Substitutions in a nanobody designed against a Flavobacteriia thioredoxin family protein

Target, a thioredoxin family protein from Flavobacteriia: MSKFGELIDAQVPVLIDFFTEWHEQSISMNETIRHVAAALGDKARVIKIDVDKNKELAEALRIKGLPTFMIYKNGQMVWRQSGEFDANTLITIIQEQA

Starting nanobody (VHH): QVKLQESGGGLVQPGESLTLSCAVSVRDLSRLALGWYRQAPGKQREMVASITRKGNTWYLDSVKGRFTVSRDNTKNTVKLQMNSLKPEDTAIYYCNALDIRPTSVSSYWGQGTQVTVSS

In silico complex, binder last:
Amino acid sequence: MSKFGELIDAQVPVLIDFFTEWHEQSISMNETIRHVAAALGDKARVIKIDVDKNKELAEALRIKGLPTFMIYKNGQMVWRQSGEFDANTLITIIQEQA
Amino acid sequence: QVKLQESGGGLVQPGESLTLSCAVSVRDLSRLALGWYRQAPGKQREMVASITRKGNTWYLDSVKGRFTVSRDNTKNTVKLQMNSLKPEDTAIYYCNALDIRPTSVSSYWGQGTQVTVSS
């Protein structure tokens, strides 16, 4: 099982934030991501992936814009979108996957 | 397009109850995730309650046990029963709908209804 496959292998929804340290919009989402994690606790897994440190994965997933968010459930991608989102929108999307 | 219209707000005394209703103009409400938000003067808008397409609910800790969200997909309505109201519940309450697709999310808002709980 690949390292990425292990990250998304969960019975709870997995939110992935693809970011880079130099991108302002990616950095601005840090507080939102903390809010999402706090609100959901163990009902979701929240992961950040630095695309500059994971270039092969980012290419394989066709990451074009930043930040890019993906939600996985049972190893399947159920949602992805690039751009900024508020915490309540992300929480709601994750709750729909429960 | 999805249009939302709230009703049921007003001025009440502490400890009283109100029922907010939101009429949703859409062909199939069962496709939408629904929720209630509120915004008090000088504060950020916060999610108060939500109800998924499957009927699972979530509540803000400060309203849990006092507020109940429900949906009626046949009448295209979502409701918020607010019991044991407190002055800190004073806010404009908004109905919200999300249309969640695999690569997008569209958000639709009502215009809001004022709830005022006298101190």

The site lay near the target's C-terminus, on a helix running from N88 to Q97, a neighbouring strand carrying W79, R80 and Q81, and the loop residue F85. The starting nanobody met the helix with framework residues and all three CDRs, while CDR3 also made backbone hydrogen bonds to the strand. Numbering is sequential along each chain and follows no antibody scheme.

All structures and binding outcomes here came from computational prediction, and none was measured. Each mutant was built on, and compared with, the best design so far, called the incumbent. Substitutions are always in the nanobody.

1. The first mutant, L29->F in CDR1, was predicted to be neutral. Neither leucine nor phenylalanine kept up any contact with the target, so the larger side chain apparently had nothing to engage. The starting design remained the incumbent.

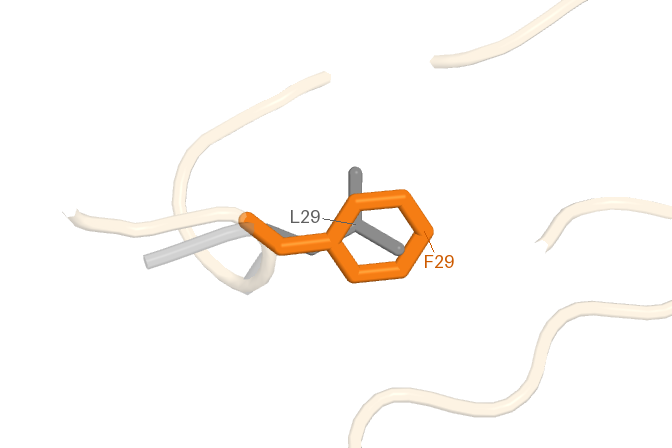
L29->F has no target residue near enough to draw; in the close-ups, the old side chain is gray, the new one orange and target residues blue. Each close-up shows one of several predicted models, with close polar atoms joined by dashes; the text counts only contacts that most of the models share.

2. With P102->D in CDR3, predicted affinity fell sharply. The proline had made a backbone-to-backbone hydrogen bond with target R80, whereas the aspartate mutant could not be placed on the target reliably. A likely reason is that a carboxylate is costly to strip of water beside the nonpolar parts of target V78 and W79. It was discarded.

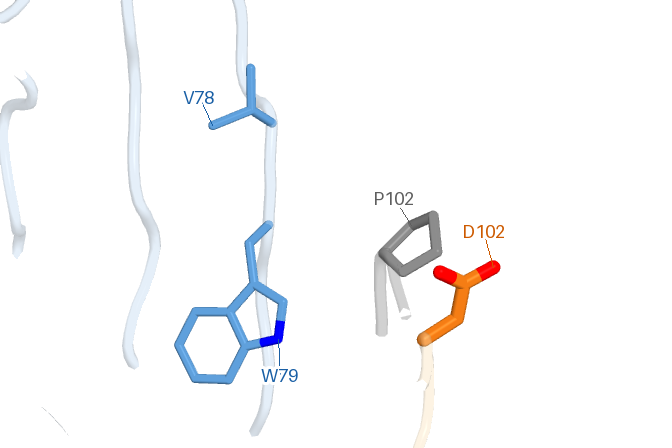
P102->D beside target V78 and W79.

3. I100->K, also in CDR3, ranked far worse and was dropped. The isoleucine had rested against I93 and E96 of the target helix, and with lysine the model found no convincing complex. A nearby glutamate might seem to invite a positive charge, but the result suggests that nonpolar contact with I93 mattered more.

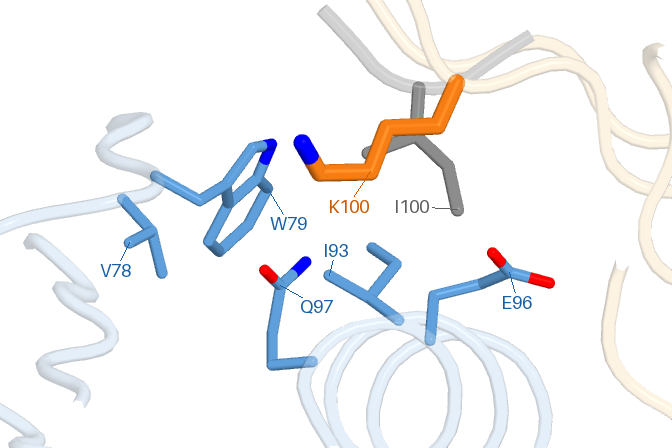
I100->K with target V78, W79, I93, E96 and Q97.

4. Combining R53->Y in CDR2 with P102->F in CDR3 was predicted to be strongly deleterious. R53 had held target E96 through a backbone hydrogen bond, close packing and a salt bridge, and P102 had bonded to the backbone of target R80. The mutant had no dependable binding mode, and this result alone could not show which substitution was responsible. Neither was kept.

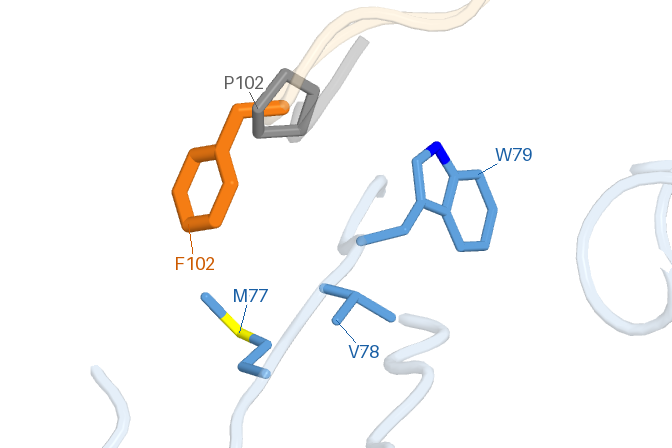
P102->F near target M77, V78 and W79, with the mutant superimposed on the earlier design's pose.

5. P102->F together with S106->E, both in CDR3, came out ahead in the prediction. F102 kept the backbone bond to target R80 and added contact with target M77 and V78, a hydrophobic patch that suits an aromatic ring. Position 106 had no lasting target contact as serine or glutamate, and nanobody S104 lost its backbone hydrogen bond to target W79. The new packing is a plausible source of the gain, but neither substitution was tested alone. Both entered the new incumbent.

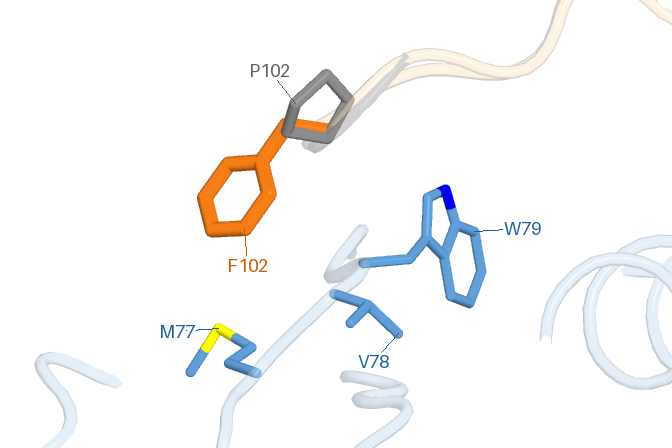
P102->F alongside target M77, V78 and W79.

6. T103->N in CDR3 left predicted affinity essentially unchanged. Both small polar residues only grazed target W79, R80 and Q81. Nearby, nanobody R101 gained a backbone hydrogen bond to target W79, and F102 gained contact with target R80, but these additions brought no net benefit. The incumbent stayed.

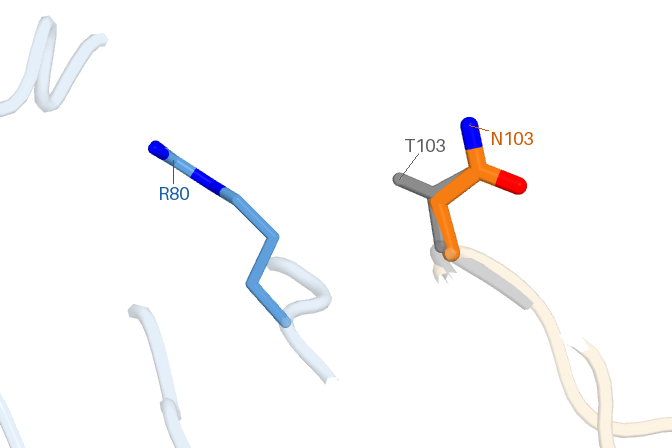
T103->N next to target R80.

7. Predicted affinity decreased steeply with I100->M. The isoleucine's contacts with target I93 and E96 gave way to a complex too uncertain to interpret. Methionine is hydrophobic and similar in volume, but it is unbranched and more flexible, so the position seemed to need a particular shape as well as nonpolar character. I100 was retained.

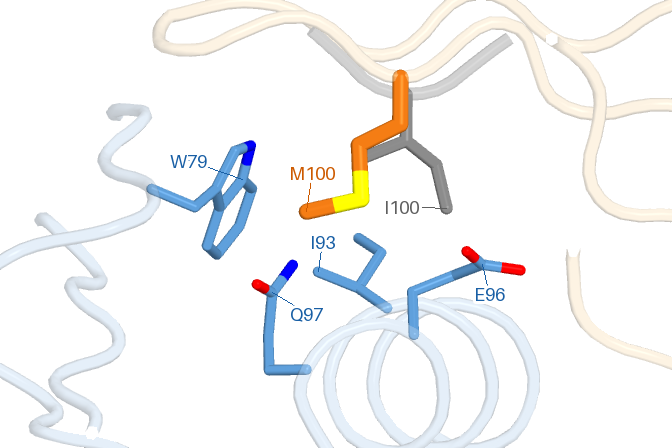
I100->M among target W79, I93, E96 and Q97.

8. The double mutant I100->T and F102->A ranked far worse and was rejected. Threonine, branched like isoleucine but smaller and polar, only brushed target W79, I93 and E96. Alanine kept neither the packing against target M77 and V78 nor the backbone bond to R80. Nanobody V105 also lost target T89, while nanobody W58 picked up packing and a hydrogen bond at target A39, outside the original site. Trimming both side chains probably let the nanobody shift, though their shares of the loss could not be separated.

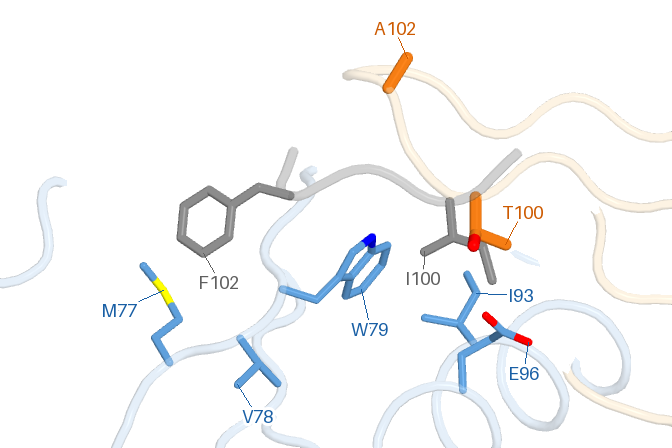
I100->T and F102->A with target M77, V78, W79, I93 and E96.

9. S50->P in CDR2 was predicted to be beneficial. The serine had hydrogen-bonded to target Q95, whereas proline made only glancing contact with it, and nanobody W58 also lost its packing against Q95. The contacts therefore did not explain the gain. Proline may have stiffened the base of CDR2 in a useful shape, but that is conjecture. This mutant became the incumbent.

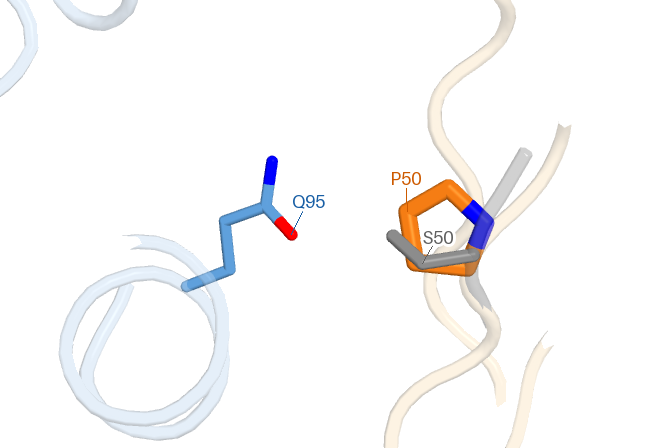
S50->P beside target Q95.

10. On making V105->Y in CDR3, predicted affinity fell a long way. Valine had nestled against target F85, T89 and I93 while making a backbone hydrogen bond to target Q81. Tyrosine still touched all of these, and nanobody F102 gained contact with target W79, but the bond to Q81 disappeared. The ring was probably too bulky to let the loop sit properly against the strand, and V105 stayed.

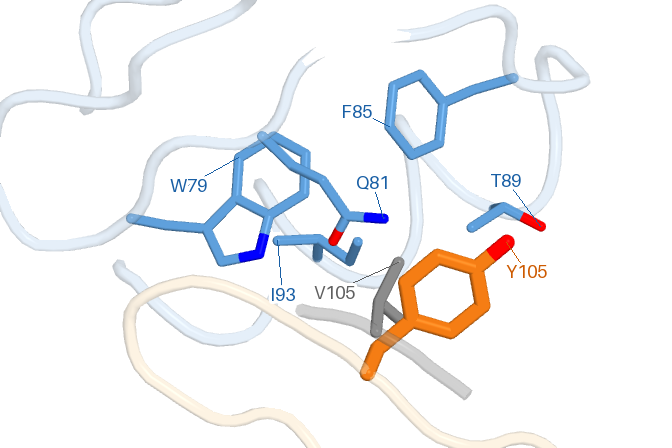
V105->Y surrounded by target W79, Q81, F85, T89 and I93.

11. L98->H with I100->A, both in CDR3, came out far behind in the prediction. L98 had lain against target T92 and I100 against target I93 and E96, and no credible arrangement emerged for the mutant. One side chain became more polar and the other much smaller, which presumably weakened the nonpolar contact with the helix. Since position 100 was already sensitive, this said little about histidine at 98. Both were discarded.

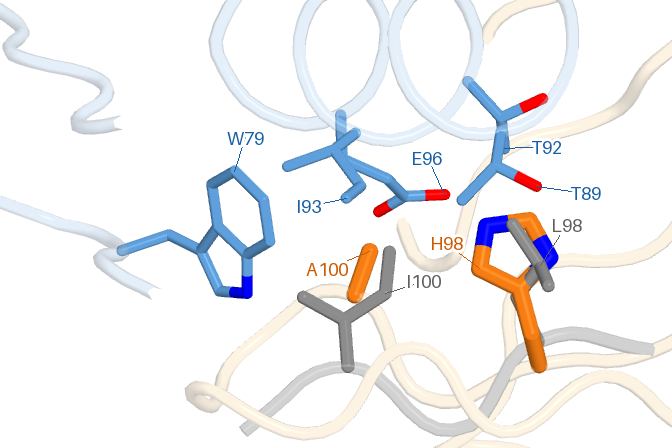
L98->H and I100->A with target W79, T89, T92, I93 and E96, the mutant overlaid on the earlier design's pose.

12. R53->K in CDR2 ranked level with the incumbent. Lysine preserved the backbone hydrogen bond and the packing with target E96, but not the salt bridge. That particular ion pair thus seemed dispensable, at least when the replacement was another long, flexible, positively charged residue. Arginine stayed in place.

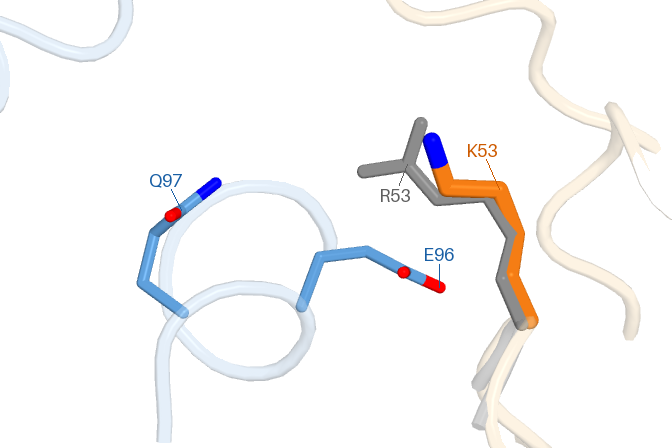
R53->K near target E96 and Q97.

13. S104->A in CDR3 was predicted to be deleterious. Serine and alanine both made only marginal contact with target W79, R80 and Q81, so the contacts offered no explanation. The hydroxyl may have helped to hold the loop's shape or keep it solvated. The serine was kept.

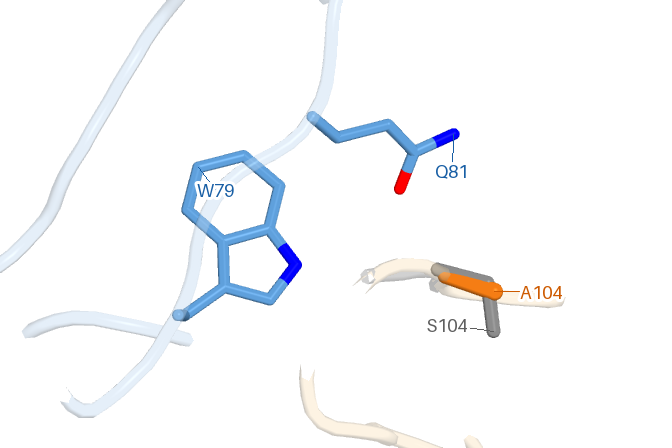
S104->A with target W79 and Q81.

14. Pairing F102->Y with S104->K in CDR3 made predicted affinity decrease sharply. F102 had covered target M77 and V78 and bonded to the backbone of R80, while S104 had skimmed the same strand. The model could not settle on a bound position for the mutant. The added hydroxyl might have suited the hydrophobic patch poorly, or lysine might have disturbed a position where even alanine had cost something. Neither was carried forward.

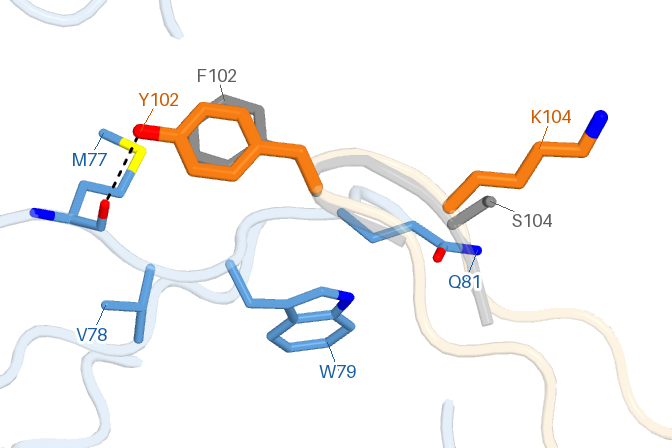
F102->Y and S104->K along target M77, V78, W79 and Q81.

15. W58->Y in CDR2 ranked better. The tryptophan had been only in light contact with target Q95 since P50 was introduced, and tyrosine restored close packing there. An aromatic face can lie well against a glutamine side chain, and the smaller ring probably fitted the available space more easily. Y58 joined the incumbent.

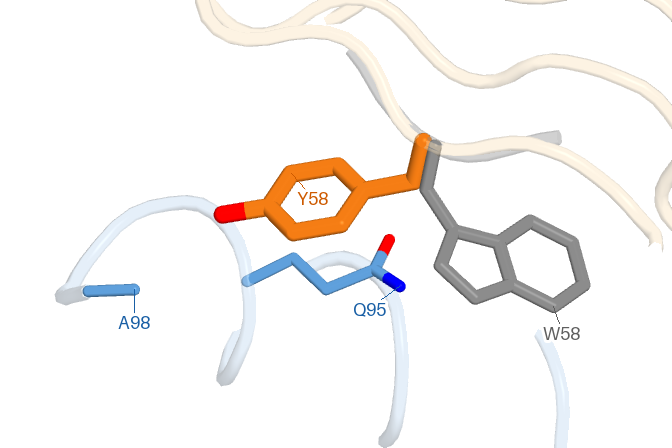
W58->Y next to target Q95 and A98.

16. The prediction for T103->S in CDR3 was neutral. Like threonine, serine stayed at the fringe of target W79, R80 and Q81. Nanobody F102 gained contact with target W79 while nanobody L98 lost target T89, with no net effect. The threonine's methyl group appeared to matter little, and the incumbent was unchanged.

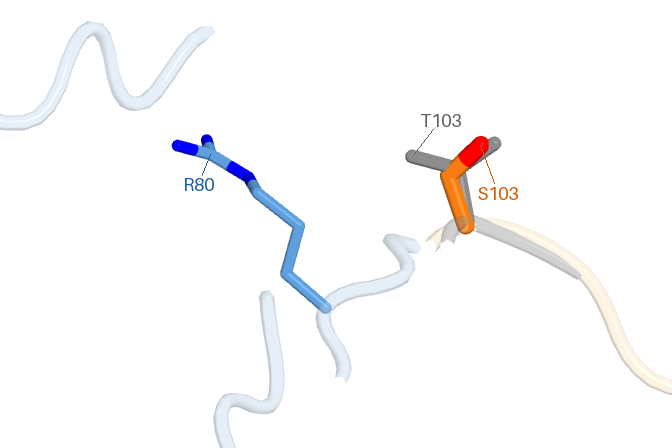
T103->S beside target R80.

17. P50->K combined with T52->I, both in CDR2, came out about even in the prediction. Lysine formed hydrogen bonds to target T92 and Q95, where proline had hardly reached Q95. Isoleucine kept the threonine's contact with target E96 but not with Q95. Elsewhere, nanobody A33 lost target E96 and nanobody M47 lost target N88. The new polar bonds may have been offset by the lost packing, and the pair was not adopted.

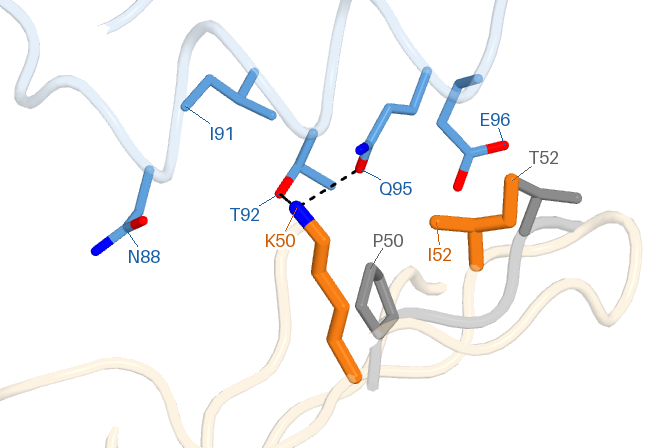
P50->K and T52->I facing target N88, I91, T92, Q95 and E96.

18. With R53->Y alone, predicted affinity decreased drastically. In place of the arginine's hydrogen bond, packing and salt bridge with target E96, there was no trustworthy complex. Since lysine had been tolerated without the salt bridge, the likelier problem was the rigid, bulky ring or the loss of positive charge altogether. This also suggested that R53->Y could account for the outcome of mutant 4. R53 was retained.

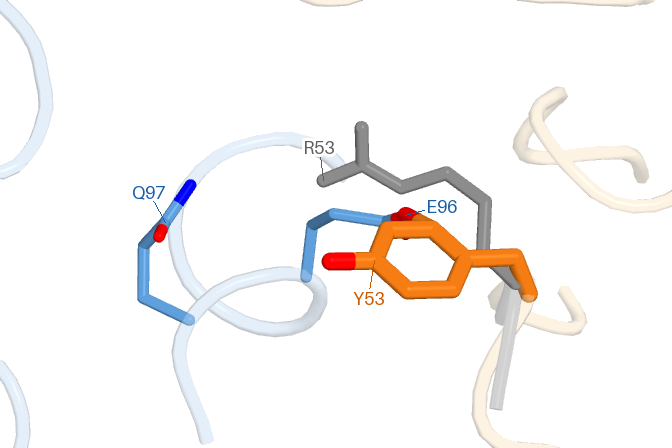
R53->Y near target E96 and Q97.

19. T103->N, now on the incumbent carrying P50 and Y58, again ranked about the same. Asparagine, like threonine, made only slight contact with target W79, R80 and Q81, and nanobody F102 gained packing against target W79 and R80. Position 103 seemed indifferent among the small polar residues tried, and threonine stayed.

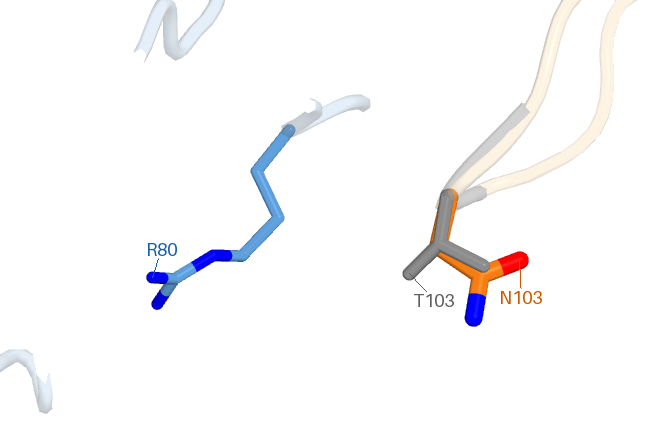
T103->N alongside target R80.

The best design overall was mutant 15, which carried S50->P, W58->Y, P102->F and S106->E. It ranked far better than the starting nanobody, and its interface was predicted with confidence.

Final nanobody: QVKLQESGGGLVQPGESLTLSCAVSVRDLSRLALGWYRQAPGKQREMVAPITRKGNTYYLDSVKGRFTVSRDNTKNTVKLQMNSLKPEDTAIYYCNALDIRFTSVESYWGQGTQVTVSS

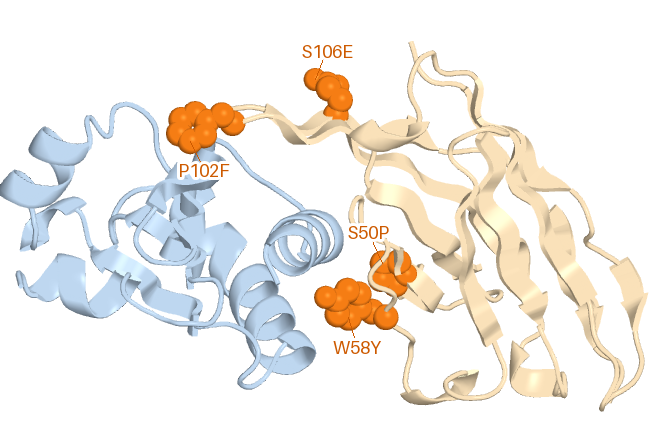
The whole final complex, with the target pale blue, the nanobody pale orange and the side chains that differ from the start shown as orange spheres.

Against this target, the predictions favored well-fitted hydrophobic side chains in CDR3, together with backbone hydrogen bonds to target R80 and Q81. That meant isoleucine at nanobody position 100 against target I93, and compact valine at 105 against target F85, T89 and I93. The best design also had phenylalanine at 102 over target M77 and V78, introduced together with E106, and leucine at 98 against target T89 and T92.

Along the helix, the predictions favored a long, positively charged residue at nanobody position 53 beside target E96, tyrosine over tryptophan at 58 against target Q95, and proline over serine at 50. Nanobody A33 and T52 added contact with target E96, and framework residues Y37 and M47 covered target N88. Serine was preferred to alanine at 104, while positions 29 and 103 tolerated the substitutions tried.

The predictions argued against replacing I100, even with methionine, and against aspartate at 102 or tyrosine at 53 or 105. Extra contacts alone were a poor guide, since several mutants gained some with no rise in predicted affinity.